# Design review: a minibinder for a peptidoglycan binding-like domain protein

The exposed edge of a β-strand offers backbone hydrogen bonds that water already satisfies. A binder has to replace that water while fitting its side chains among both greasy and charged neighbors. This is the problem posed by the target, a peptidoglycan binding-like domain-containing protein from unclassified Deltaproteobacteria.

Target sequence: MQFLDEKNNPLANQKYIIEIDGILSKGSTDGDGKIEQSIPPNARGGKIVIGELRDEYLLNFGHIDPIEEISGVQGRLNNLGYDCGLIDGVLGKQTKEALLAYQNDHGLNKSGDIDEETRRHLKEKHGS

Starting binder, 64 residues: MSISLIFYLPHPLRPGERARVTFRGRRETPDGEVEIERTFEVRARDGRIDLSEALRAVREALAQ

Predicted structure:
Amino acid sequence: MQFLDEKNNPLANQKYIIEIDGILSKGSTDGDGKIEQSIPPNARGGKIVIGELRDEYLLNFGHIDPIEEISGVQGRLNNLGYDCGLIDGVLGKQTKEALLAYQNDHGLNKSGDIDEETRRHLKEKHGS
Amino acid sequence: MSISLIFYLPHPLRPGERARVTFRGRRETPDGEVEIERTFEVRARDGRIDLSEALRAVREALAQ
């Protein structure tokens, strides 16, 4: 049995996992390292992991949910440099820390929560 | 409307390297199918690839 020809290109013919807006898909790159994936026109973000070394890239597609949703608050905070991590719609510890940092930097009530003052300020500051 | 992301990554991106990304969009209208295709060069920065401007341009072109 011979395995030598499998080393033609580091990312050619490599398996990958791609996640877009929380939906996982699997695929393989072709001989040129091509990846083709259908995405929602209003995609928010994703991640792709490629190959045996599991090279990882975070993808920003730019859609932001309405400010009334936790995910919409997280998206705006991330865009303004207050890292919530994954936009998952969950008011977790990392999101609360980002909220506190935002509130502190902008002279808002330091609730660490999504209050109406913070929501309004965030929408205005982000511009949408 | 449907959009496909076509991404060429023959090797891991080094700092400052660019990847070629193509978006192919399709929209059905009463008068037929509208198709557009746009190719962009993008960089990975701290493991992040920003495709927001590219996708927005494709959506706007497809909606015309």

All structures and effects described here are a structural model's predictions, plausible but not verified by experiment.

Binder strand 1 and the following loop pair with the target backbone from G33 to I39, while the region around binder strand 4 runs along target Y57 to F61. Each mutant is made from the running best, which is initially the starting design.

## The loop after strand 1, and strand 4

In silico, the L9I mutant's affinity is on par with the running best, so L9 stays. This loop leucine makes a backbone hydrogen bond with target G33 and rests against target Y57. Isoleucine keeps the Y57 contact, adds target F3 and bonds to the backbone of target Q2 instead, apparently an even trade.

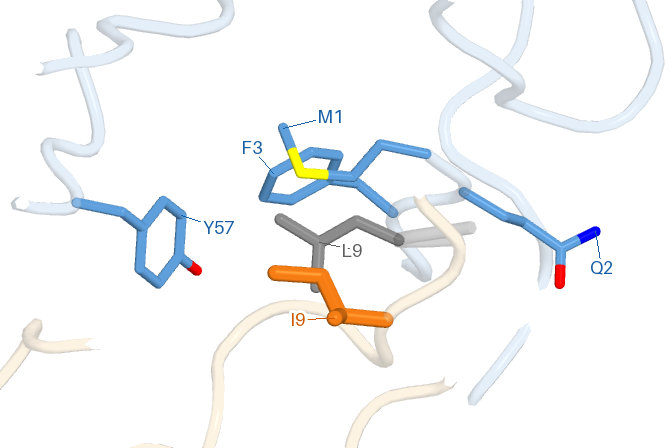
L9I beside target Q2, F3 and Y57, with the old binder laid onto the new pose, the old side chain gray, the new one orange and target residues blue. Dashes in these pictures mark polar contacts in a single prediction; the text follows the consensus of the predictions, so the two can differ.

In the I49P mutant, the predicted interaction with the target is greatly weakened. On strand 4, I49 lies against target Y57 and L59 and pairs with the backbone of target L58 and N60. The mutant has no reliable bound arrangement, probably because proline lacks an amide hydrogen and distorts the strand.

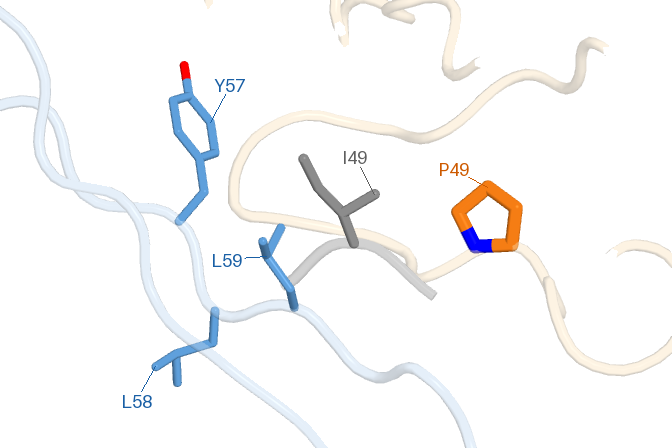
I49P laid onto the earlier design's pose, with target Y57, L58 and L59.

## Strand 1 and its flanking loops

M1P with I6T underperforms the running best in the model. At the binder's N-terminus, proline touches target P41 as methionine does. On strand 1, I6 spans target K34 and E36, whereas the smaller threonine reaches only K34. Binder F23 and R59 also lose packing against target F61 and P41, respectively. Thinner packing may explain the decline, but neither mutation can be singled out.

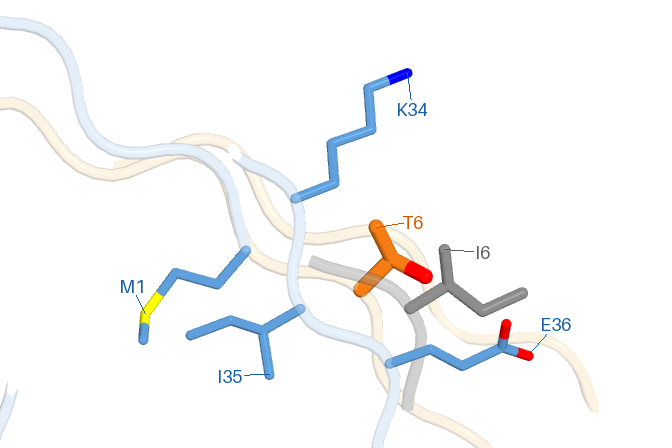
I6T with target K34, I35 and E36.

Together, L5H and L9G sharply lower predicted affinity. Binder L5 pairs with the backbone of target Q37 and contacts target F61, while binder L9 meets target Y57. With one leucine made polar and the other stripped of its side chain, the model cannot place the binder with confidence. Either change could be responsible.

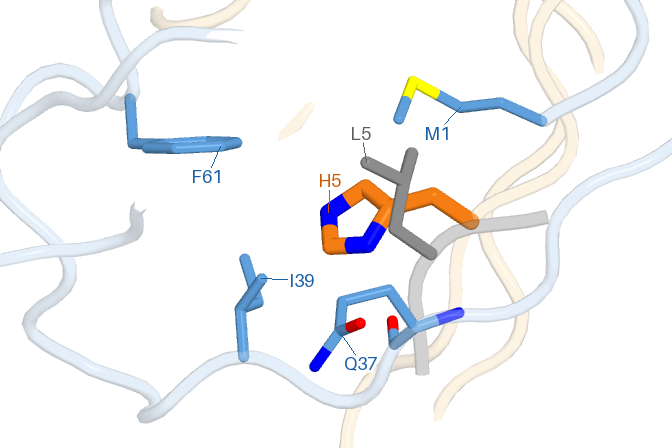
L5H with target Q37, I39 and F61.

Versus the running best, S4L is predicted to bind better, and it is carried forward. The strand 1 serine only grazes target E36, Q37 and S38, whereas leucine settles against Q37, plausibly covering the glutamine's methylene groups. Binder P10 and H11 also gain contacts with target N9 and P10, respectively.

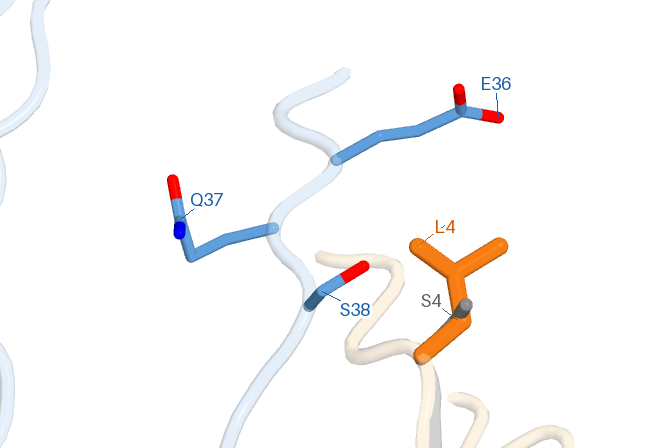
S4L with target E36, Q37 and S38.

Changing the binder by L5E severely impairs modelled binding. No dependable complex emerges once the leucine facing target F61 becomes glutamate. The likely cost is removing water from a charge in nonpolar surroundings.

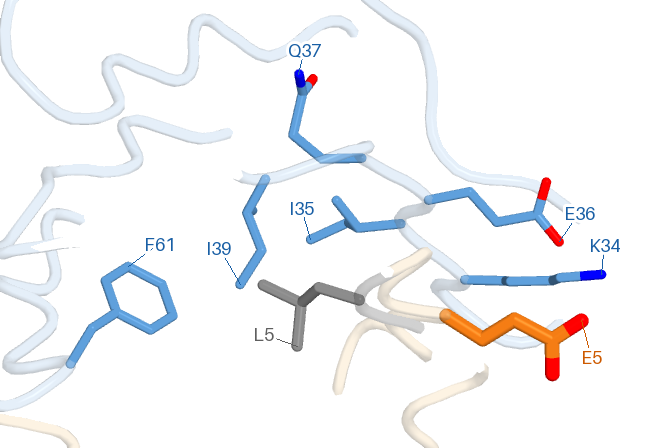
L5E laid onto the earlier design's pose, near target Q37, I39 and F61.

## Side chains along the paired strands

The computed affinity of I49L is level with the running best, and the mutation is not kept here. Leucine preserves the backbone bonds to target L58 and N60 and the contact with target L59, but gives up target Y57. That particular contact appears dispensable.

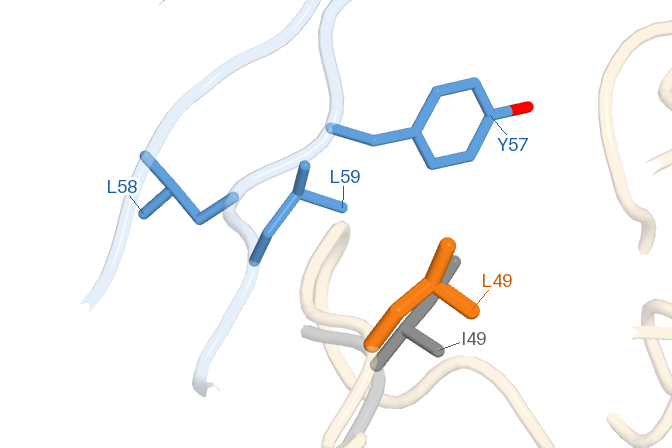
I49L with target Y57, L58 and L59.

In the L4F mutant, the modelled interaction is much weaker. Phenylalanine lies against target S38 instead of Q37. The binder's loop also loses contacts, those of L9, P10 and H11 with target Y57, N9 and P10. The ring may be too bulky to sit where leucine does, with effects that travel along the strand.

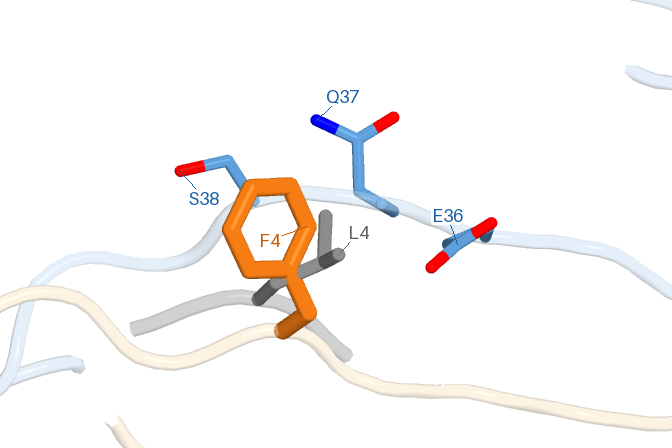
L4F with target E36, Q37 and S38.

R48H matches the running best in the predictions and is not adopted. On strand 4, arginine contacts target L58 and forms a salt bridge with target D83. Histidine touches both and hydrogen-bonds to D83, which may be an adequate substitute. Elsewhere, binder F7 gains target I48, while binder L9 loses target I50 and binder D50 loses its bond to target N60.

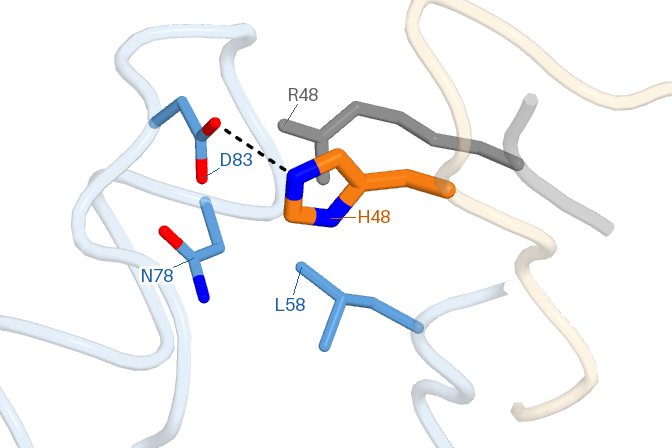
R48H with target L58, N78 and D83.

## The loop at target L11 and the surface around target K34

P12F lowers the binder's expected affinity. The loop proline nestles against target L11 and D55, but phenylalanine merely brushes target D5 and K7. Binder L9 loses target I50 and Y57 as well, although binder F7 gains target L59. Proline's rigidity may hold the loop in a shape that fits.

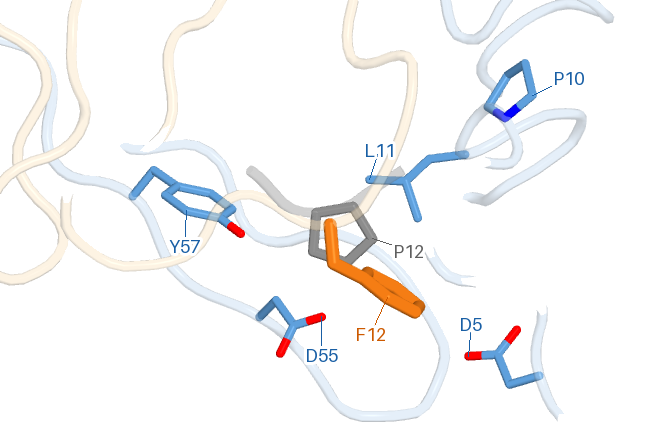
P12F with target D5, L11, D55 and Y57.

Compared with the running best, I6N is predicted to bind far worse. Asparagine retains target E36 but loses target K34. Binder F23 and L51 come away from target F61 and L59, despite added contacts for binder L4 and L5. Isoleucine probably suits this position because it favors a strand and covers the hydrocarbon stems of both charged residues.

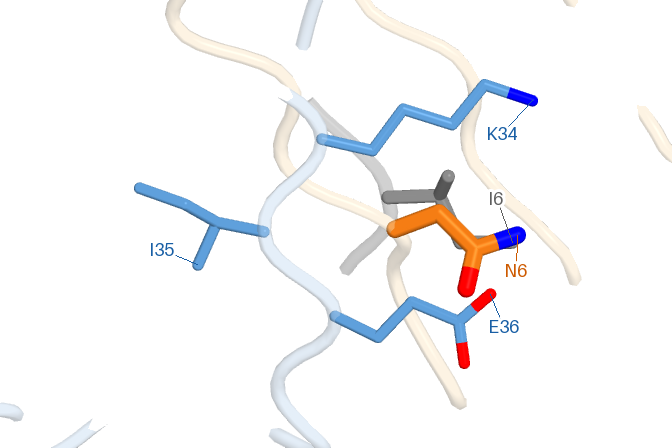
I6N with target K34, I35 and E36.

Combining Y8H with I49L enhances predicted binding, and both join S4L in the running best. On strand 1, Y8 contacts target D32 and K34, while histidine keeps only K34. Binder L49 again holds its backbone bonds and target L59, and binder L5 and F7 gain target I39 and I48. Since I49L alone is neutral, Y8H seems to matter, though it may depend on its partner.

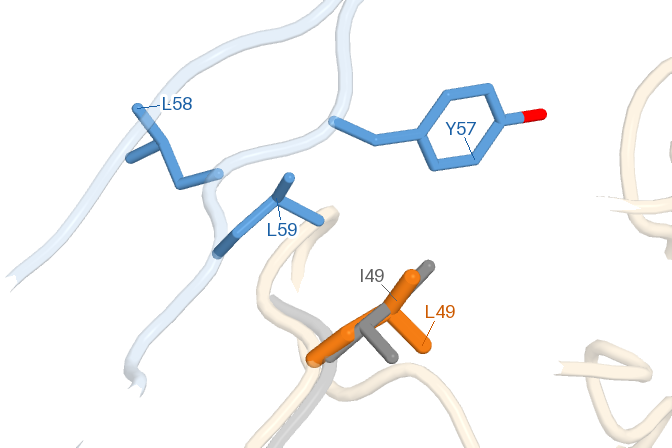
I49L with target Y57, L58 and L59.

## Around target P41 and F61

In silico, the affinity of the mutant carrying M1D and L9G falls far below the running best. The original residues contact target P41 and Y57, respectively, and the mutant has no trustworthy placement. Aspartate puts a charge near a nonpolar ring, while glycine removes packing and may loosen the loop. Both mutants containing L9G fare badly, but neither isolates it.

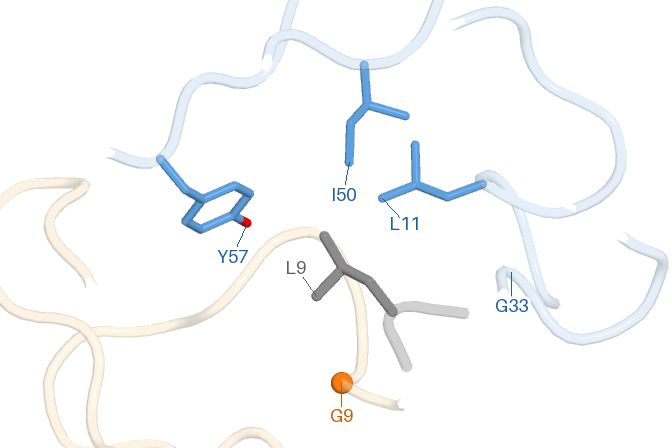
L9G laid onto the earlier design's pose, with target L11, G33, I50 and Y57.

With D50Y and L51S, the computed interaction is greatly weakened. Binder D50, on strand 4, hydrogen-bonds to target N60. In the adjoining loop, L51 pairs with the N60 backbone and covers target L59 and F61. The model finds no convincing complex, which could reflect the loss of the polar bond, the hydrophobic cover or both.

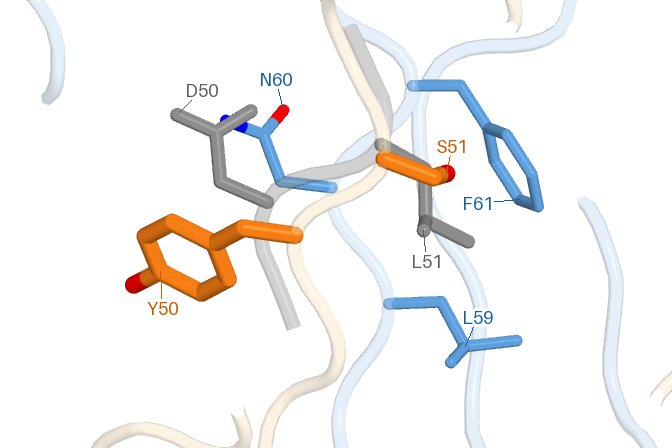
D50Y and L51S laid onto the earlier design's pose, with target L59, N60 and F61.

M1S stands about equal to the running best in the model, so methionine stays. Serine nearly loses touch with target P41, but binder S2 gains a hydrogen bond to target S38, which may compensate.

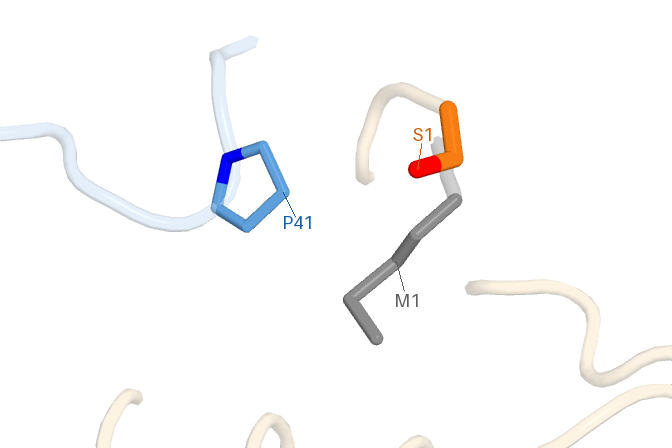
M1S beside target P41, with the old binder laid onto the new pose.

L5R cuts predicted affinity steeply. Leucine here now contacts both I39 and F61 of the target, and arginine leaves the binder without a credible bound position. As with glutamate, the likely difficulty is burying a charge, whatever its sign.

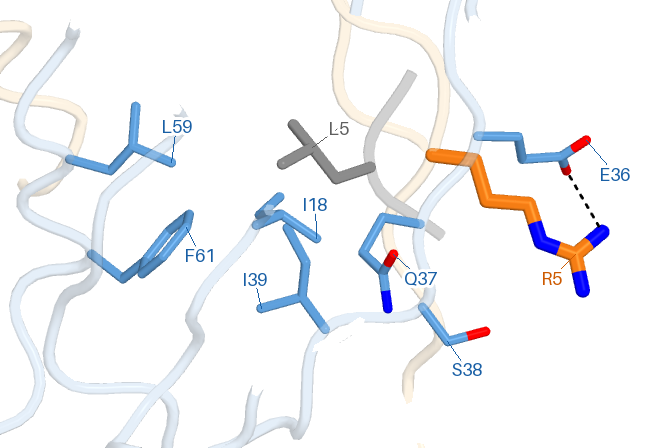
L5R with target I18, Q37, I39, L59 and F61.

Versus the running best, L5V binds better in the model and is kept. Valine preserves the backbone bond to target Q37 and the contact with target I39, and packs against Q37 in place of target F61. Binder H8 and F23 lose their contacts with target K34 and I39. The contacts alone do not explain the gain, though valine's preference for strands may contribute.

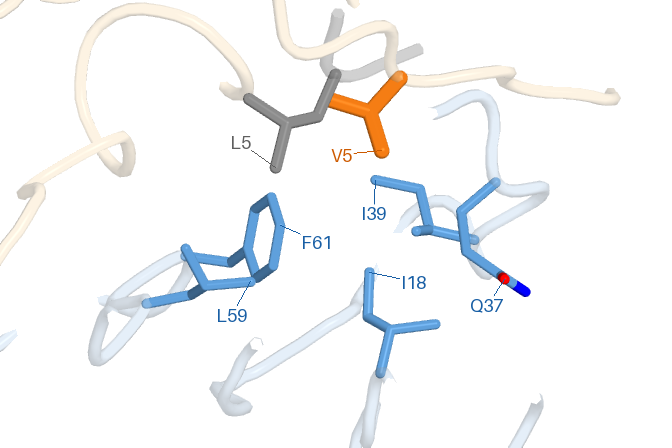
L5V with target I18, Q37, I39, L59 and F61.

## The whole interface

The best design overall carries S4L, L5V, Y8H and I49L. It is predicted to bind far better than the start, with a confidently modelled interface.

Final sequence: MSILVIFHLPHPLRPGERARVTFRGRRETPDGEVEIERTFEVRARDGRLDLSEALRAVREALAQ

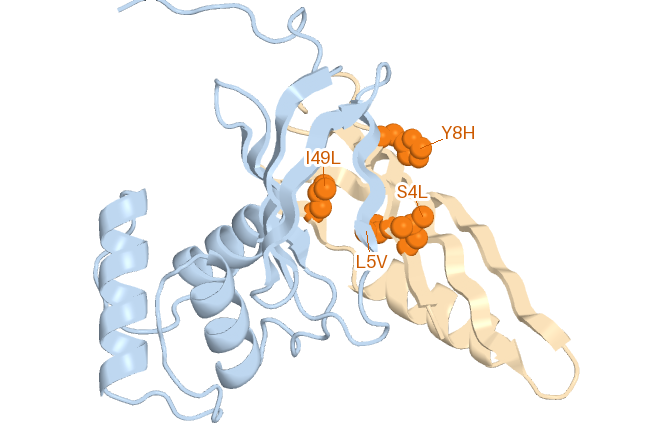
The final complex, with the target pale blue, the binder pale orange and side chains that differ from the start as orange spheres.

The predictions favor a binder that pairs with both stretches of target backbone: binder positions 3, 5, 7 and 9 with target I39, Q37, I35 and G33, and binder positions 47, 49, 51 and 52 with target L58 and N60. Nonpolar packing surrounds these bonds. Binder F7 meets target I35, I48 and L59, binder L9 and L13 meet target Y57, and binder F23, L51 and L55 meet target F61.

On the binder, the favored side chains are mostly aliphatic and modest in size: leucine at 4, valine at 5, isoleucine at 6, and either leucine or isoleucine at 9 and 49. Proline is preferred at 12, as is histidine at 8 alongside L49. Serine at 1 and histidine at 48 are tolerated.

The predictions argue against charge at 5, phenylalanine at 4 or 12, asparagine at 6 and proline at 49. Threonine at 6, glycine at 9 and replacement of D50 or L51 also call for caution, although that evidence comes only from paired mutations.